Target, a bacterial acyl carrier protein: MTNSQDIAQRVRQVLAQQARLSHDALTLDDTADLYQAGMTSHASVNVMLALEAEFDVEFPDHMLTRAVFASISAITAAVARLTDA

Starting binder, a nanobody (VHH): QVQLVESGGGLVQAGGSLRLSCAASGFTFSIALMAWFRRAPGKEREFVAAIEWESGELFYTDSVKGRFTISRDHAKNTVSLQMNSLRPEDTAVYYCATIIEDTGRLYWGQGTRVTVSA

Co-folded model of the target and the binder:
């Protein structure tokens, strides 16, 4: 079974490096809206690519939406689905 | 429905130039971002360049800085990529992508092949 706490922590590291947030990604609430925290459209593309590299996955096109990338918890859920295969 | 039409790919010798174009249509909402990605055979898709549509802020991956230039035509919803000083490692299928403000969904074009021969 995938460890969602491990996934969430790795997601936070990617966001800290890539998302250009106004807040520290390591301390941001898992449900906080990342776009409201300063993640731009370009930053979200970099986050997507870095997550694919970190978890060795490719997001299907239908997952490449604001809703999926809007929070640490939403990203973690999406990554968990892709790595659970 | 959102459509992206790429053009300008082809075969070129190392050191040469190509200009890619991409026109976006099929939506009524604003463009948030237009971008170029590439996928070389057997490799992951890689970010190449982007322009934030309203601000005009430009972004490039390090390997193309100083060689590639992204530009936009607001009136035509068109982005271009001028690729100079091409290297064999630039060989890839180049994909146009856009984020539209409605759902923030990323849409992809079908790709245009660029082959750079030694």
């Amino acid at each position: 079974m995938t460890n969602s706490q491990d996934i969430a922590q790795r997601v936070r590291q990617v966001l800290a490096q890539q998302a250009r947030l106004s807040h520290d990604a390591l301390t941001l609430d898992d449900t906080a809206d990342l776009y409201q925290a300063g993640m731009t459209s370009h930053a979200s593309v970099n986050v997507m690519l870095a997550l694919e590299a970190e978890f060795d996955v490719e997001f299907p096109d239908h997952m490449l939406t604001r809703a999926v990338f809007a929070s640490i918890s939403a990203i973690t859920a999406a990554v968990a689905r892709l790595t659970d295969a | 429905q959102v459509q992206l039409v790429e053009s300008g790919g082809g075969l070129v010798q190392a050191g040469g130039s190509l200009r890619l174009s991409c026109a976006a249509s099929g939506f009524t909402f604003s463009i948030a971002l237009m971008a170029w990605f590439r996928r070389a055979p057997g490799k992951e898709r890689e970010f190449v360049a982007a322009i934030e549509w309203e601000s005009g802020e430009l972004f490039y991956t390090d390997s193309v800085k100083g060689r590639f230039t992204i530009s936009r035509d607001h009136a035509k919803n068109t982005v271009s990529l001028q690729m100079n000083s091409l290297r064999p490692e630039d060989t890839a299928v180049y994909y146009c992508a856009t984020i539209i403000e409605d759902t923030g969904r990323l849409y992809w074009g079908q790709g245009t092949r660029v082959t750079v021969s030694a």

Residues are numbered sequentially along each chain, without an antibody numbering scheme. All structures here are computed, and every verdict on binding comes from a predicted interface rather than a measurement.

The site centers on a helical stretch of the target. Its polar S41 and H42 meet binder L33, with binder I99 also against S41 and binder F47, E52 and F59 around H42. The target's hydrophobic V45, M48 and L49 lie under framework F37, while its acidic E58 and E52 form salt bridges with binder R39 and R45, respectively. CDR3 runs alongside target L64, T65 and R66.

## Variant 1

How does T103->V + G104->D, in CDR3, compare with the starting design?

Prediction: It ranks lower, so the start remains the baseline, the design on which the next swaps are made. T103 has a backbone-to-backbone hydrogen bond with target R66, whereas V103 has no stable contact. The bond passes to D104, where glycine only grazed the target, suggesting a less suitable loop placement.

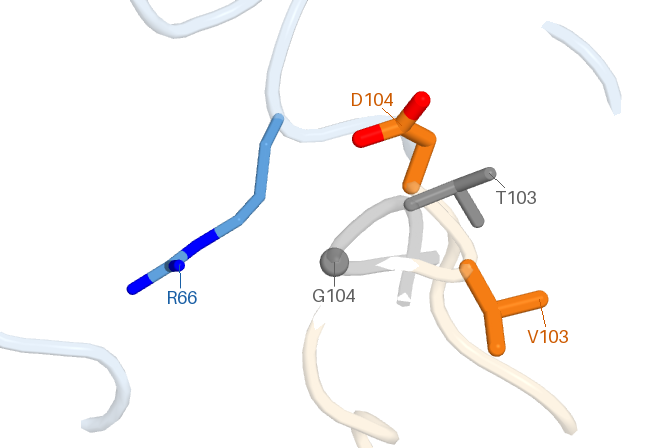
T103->V + G104->D beside target R66, with old side chains gray, new ones orange and target residues blue. These views use one predicted model apiece and draw its polar contacts as dashes; only those that persist from model to model count as bonds in the text.

## Variant 2

What does F59->T do in CDR2?

Prediction: The swap is expected to hurt and is dropped. Threonine hydrogen-bonds to target H42 where phenylalanine packed against it. Binder F47 shifts from target H42 to L49, and binder T103 loses its bond to target R66. A small polar group seems a poor substitute for the ring.

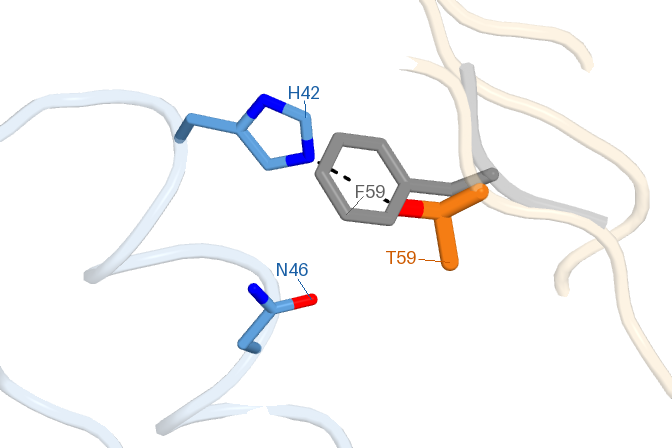
F59->T near target H42 and N46, with the old binder superimposed on the new pose.

## Variant 3

How does the CDR2 pair E52->H + F59->R fare?

Prediction: It is strongly disfavored by the calculation, and the baseline stands. Binder E52 had bonded to the backbone of target H42, and binder F59 had rested against that histidine. The variant cannot be placed reliably, so its new contacts are unknown.

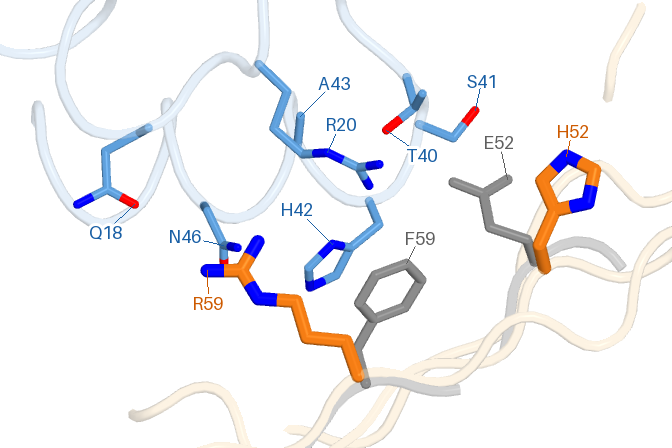
E52->H + F59->R overlaid on the earlier design's pose, near target R20, T40, S41, H42 and N46.

## Variant 4

What happens with a larger ring, F59->W?

Prediction: The modelled interface deteriorates, so phenylalanine stays. Tryptophan keeps the packing against target H42 and adds a hydrogen bond to it, while binder F47 gains contact with target L49. However, binder E52 loses its bond to the H42 backbone, so the extra bulk may disturb a neighbor.

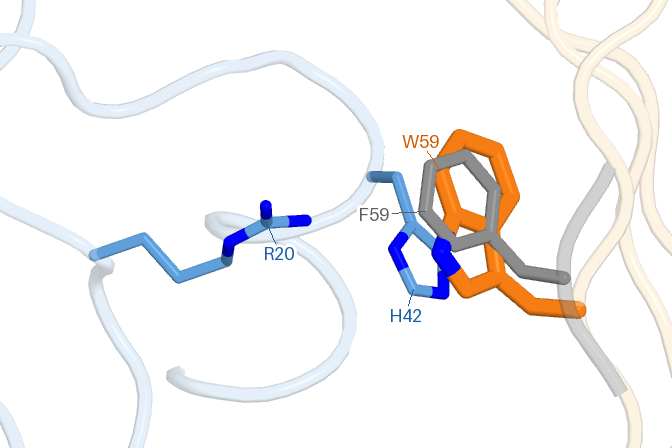
F59->W beside target R20 and H42.

## Variant 5

Where does D102->E + L106->Y, in CDR3, rank?

Prediction: It ranks higher and becomes the baseline. L106 engaged only target L64, through packing and a backbone hydrogen bond. Y106 spreads across target V45, M48 and L64. Neither acid at 102 holds a contact, so the ring's broader cover of this hydrophobic patch is the likely cause, though the swaps are not separated here.

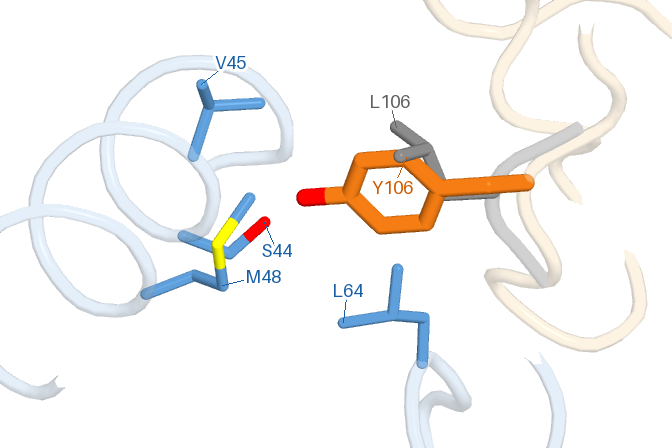
L106->Y among target S44, V45, M48 and L64.

## Variant 6

What follows from I99->L + G104->A in CDR3?

Prediction: The pair is expected to hurt badly and is discarded. In the baseline, I99 only brushes target S41 and V45, and G104 skims target L64 through R66. The variant has no dependable binding pose. Altered branching or lost glycine flexibility might reshape the loop, but those faint contacts do not explain the drop.

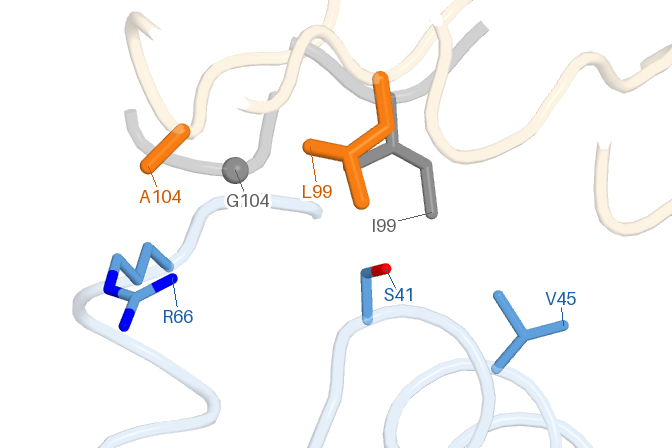
I99->L + G104->A near target S41, V45 and R66.

## Variant 7

How does A32->N, in CDR1, affect the design?

Prediction: The ranking is about the same, and alanine is retained. Asparagine turns a glancing contact with target S41 into a hydrogen bond. That bond may merely repay the cost of taking both polar groups away from water.

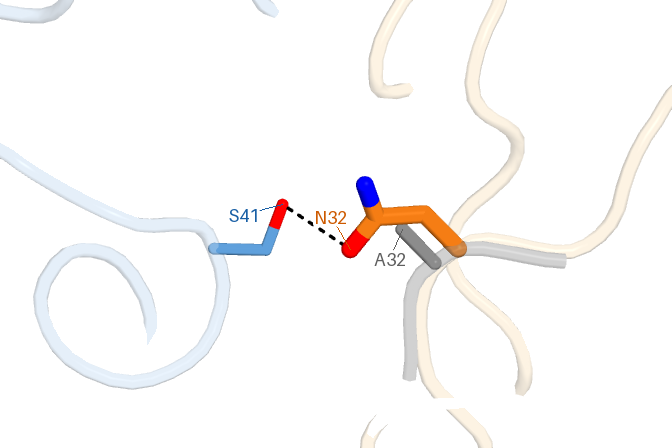
A32->N beside target S41.

## Variant 8

What is the effect of L33->S + F59->M, spanning CDR1 and CDR2?

Prediction: The calculation disfavors it, leaving the baseline unchanged. L33's packing against target S41 and H42 gives way to a serine hydrogen bond with H42. M59 still meets H42 and also reaches target N46. New salt bridges form elsewhere, but binder F37 loses target V45, binder F47 loses H42, and binder R45 loses its bond to the target F59 backbone. These losses may outweigh the gains.

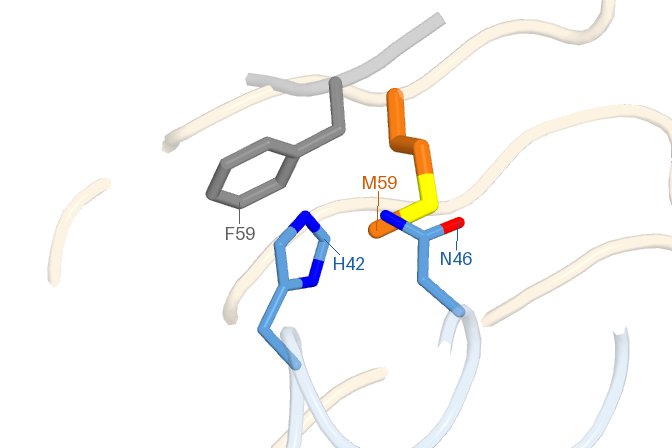
F59->M beside target H42 and N46.

## Variant 9

How does F59->L + R105->Y, in CDR2 and CDR3, compare?

Prediction: It ranks far lower and is set aside. Leucine removes the aromatic ring from beside target H42, while tyrosine replaces an arginine that scarcely reached target L64. The resulting pose is too uncertain to show which swap matters.

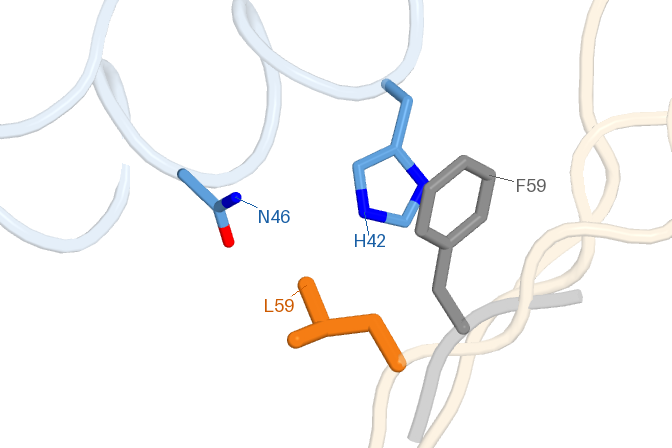
F59->L near target H42 and N46.

## Variant 10

What does G104->Q do in CDR3?

Prediction: The modelled interface improves, and Q104 joins the baseline. Glycine only skimmed the surface, but glutamine lies against target Y35 and R66 and hydrogen-bonds to target S41. Binder I99 also regains its packing against S41. A long, flexible side chain with an amide tip appears to fill unused space while reaching a polar partner.

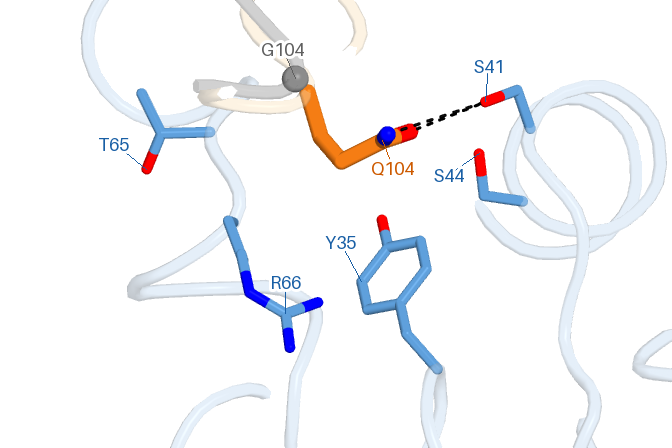
G104->Q among target Y35, S41, S44, T65 and R66.

## Variant 11

Where does the CDR3 pair R105->K + Y106->L land?

Prediction: This variant ranks lower and is not kept. K105 rests against target T65, which arginine only grazed. L106 retains tyrosine's packing and backbone hydrogen bond with target L64 but gives up target V45 and M48. This supports the inference that reach across the patch matters at 106.

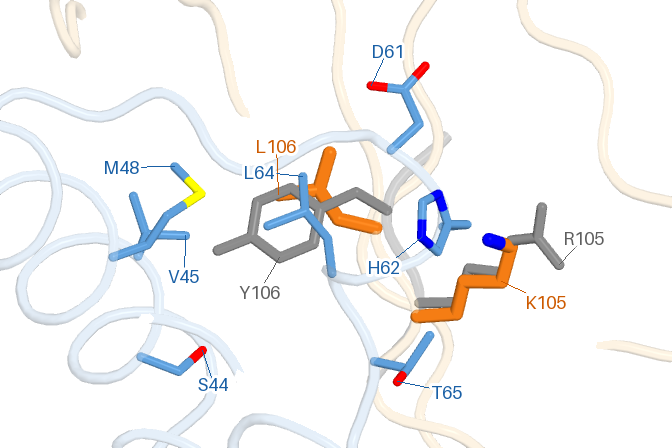
R105->K + Y106->L near target V45, M48, L64 and T65.

## Variant 12

How does Q104->H fare in CDR3?

Prediction: Histidine is expected to hurt, so glutamine stays. Both pack against target Y35 and R66, but the hydrogen bond moves from target S41 to R66, and binder F47 loses target H42. The stiffer ring may be unable to put a polar group where glutamine does.

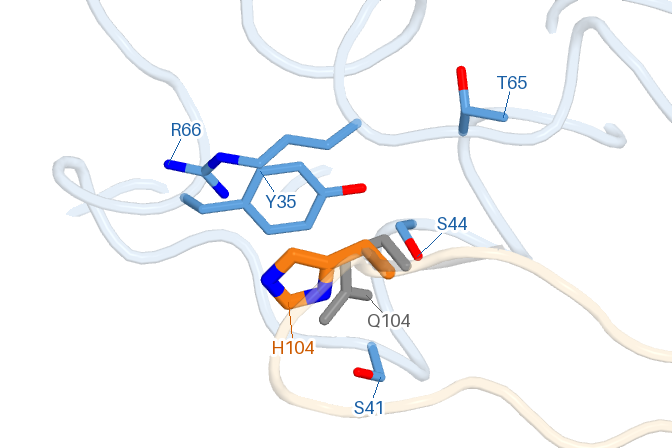
Q104->H among target Y35, S41 and R66.

## Variant 13

What comes of F59->S + T103->K, in CDR2 and CDR3?

Prediction: The calculation heavily disfavors the pair, and neither swap is carried forward. Serine removes the ring that met target H42, and lysine replaces a residue whose backbone bonded to target R66. Placing a positive charge near that arginine might add to the cost, but there is no trustworthy pose to confirm it.

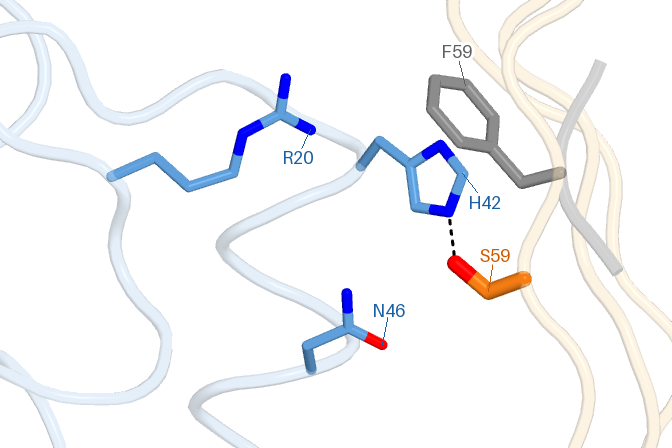
F59->S near target R20, H42 and N46.

## Variant 14

What happens when two rings change, in F59->Y + Y106->H?

Prediction: The modelled interface deteriorates sharply, and the baseline holds. Y59 packs against target H42 as phenylalanine did. H106 keeps its contacts with target L64 but loses target V45 and M48, and binder W108 parts from L64. A smaller, more polar ring probably suits this patch poorly, although the added hydroxyl at 59 may contribute.

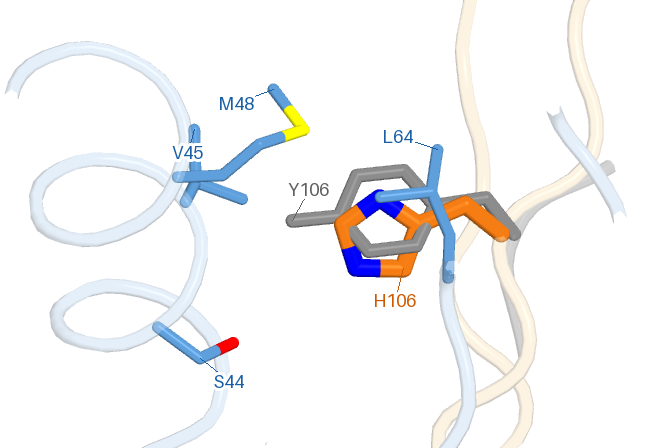
Y106->H among target S44, V45, M48 and L64.

## Variant 15

What is the effect of S55->G in CDR2?

Prediction: The calculation is essentially indifferent, and serine remains. Neither residue makes a lasting contact with the target, which fits the lack of change.

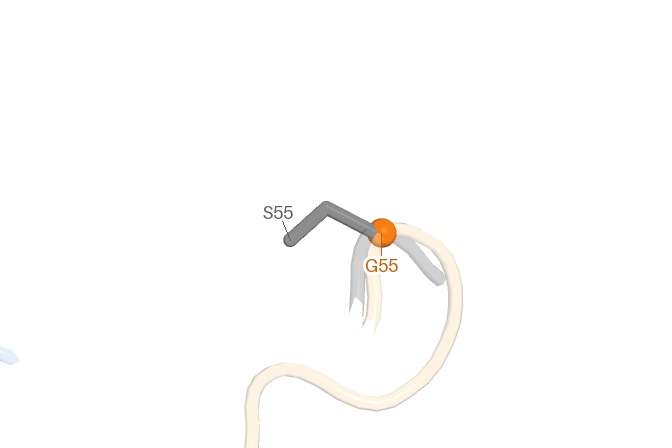
S55->G, with no target residue close enough to draw.

## Variant 16

How does F59->T + E101->L, in CDR2 and CDR3, rank?

Prediction: It ranks lower and is dropped. Threonine again trades packing against target H42 for a hydrogen bond, and binder F47 again moves from H42 to target L49. Packing around target V45 and M48 is also reshuffled. L101 only brushes target S41, apparently adding little over a glutamate that held no contact.

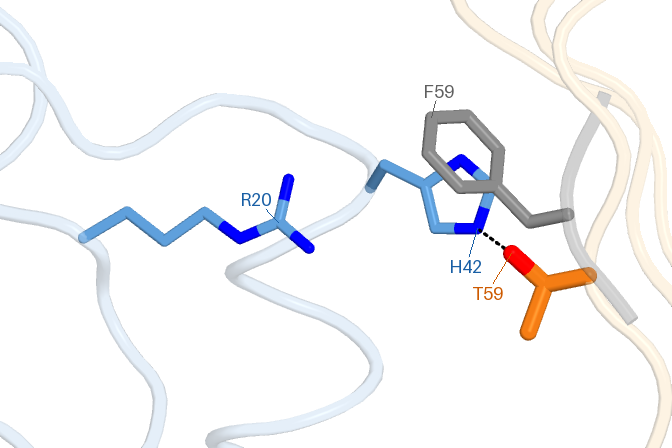
F59->T beside target R20 and H42.

## Variant 17

What does F29->G + M34->R do in CDR1?

Prediction: The pair is favored by the calculation and enters the baseline. Neither position has a stable target contact before or after, though binder E52 now packs against target H42. An indirect adjustment of the loops is possible, but the contacts do not reveal how either swap helps.

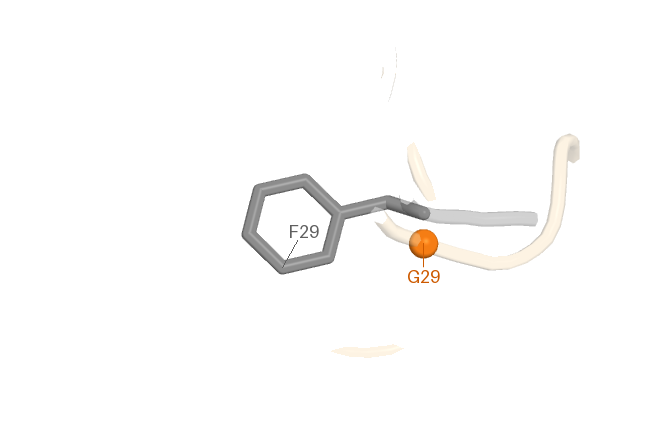
F29->G, with no target residue near enough to show.

## Variant 18

How does F59->I + I99->T, in CDR2 and CDR3, compare?

Prediction: These swaps are expected to hurt greatly, so the baseline is kept. A branched aliphatic group replaces the ring against target H42, and a polar threonine replaces an isoleucine lightly touching target S41 and V45. No reliable pose emerges, leaving each swap's share unresolved.

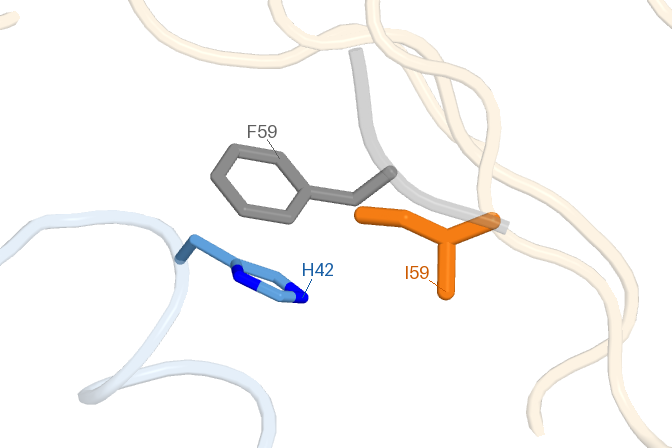
F59->I beside target H42.

## Variant 19

What follows from adding a charge to CDR3 with I100->E?

Prediction: The variant ranks about level with the baseline and is not adopted. Neither isoleucine nor glutamate holds a contact with the target, so the interface seems insensitive to this change.

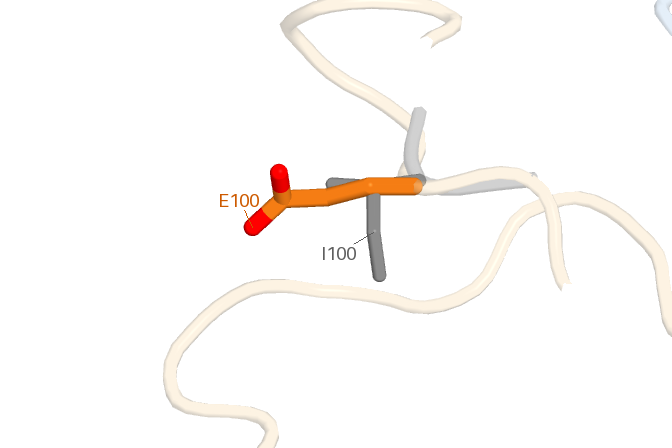
I100->E, with no target residue within drawing range.

## The resulting design

The best design is variant 17, which carries F29->G + M34->R + D102->E + G104->Q + L106->Y. It ranks far higher than the start, and its interface is predicted with confidence.

Its sequence: QVQLVESGGGLVQAGGSLRLSCAASGFTGSIALRAWFRRAPGKEREFVAAIEWESGELFYTDSVKGRFTISRDHAKNTVSLQMNSLRPEDTAVYYCATIIEETQRYYWGQGTRVTVSA

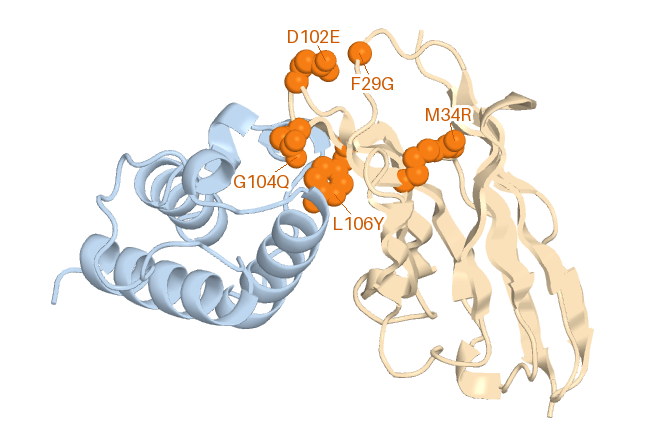
The whole final complex, with the target pale blue, the binder pale orange and side chains that differ from the start as orange spheres.

## What this target wants from a binder

The predictions favor a broad aromatic side chain at binder 106, where tyrosine covers target V45, M48 and L64. Designs with leucine or histidine there cover less and rank lower, although each comparison includes a second swap. At binder 104 they favor glutamine, the only gain isolated by a single swap, which packs against target Y35 and R66 and bonds to target S41. The backbones of binder T103 and Y106 fasten CDR3 to target R66 and L64.

Around target H42, the predictions favor keeping binder F59 alongside the hydrophobic L33 and F47 and the hydrogen-bonding E52. Threonine and tryptophan at 59 each rank lower on their own, and so does every pair that replaces this phenylalanine.

The framework supplies the rest, with aromatic F37 on target V45 and L49, W108 on target L64 and D61, and basic R39 and R45 facing target E58 and E52. These positions are never swapped, so their value is inferred from contacts alone.

The main thing to avoid, by these predictions, is trading packing around target H42 or the hydrophobic patch for a polar contact. An added hydrogen bond does not by itself promise a gain, and even mild-looking CDR3 swaps, such as I99->L + G104->A, can cost the modelled pose.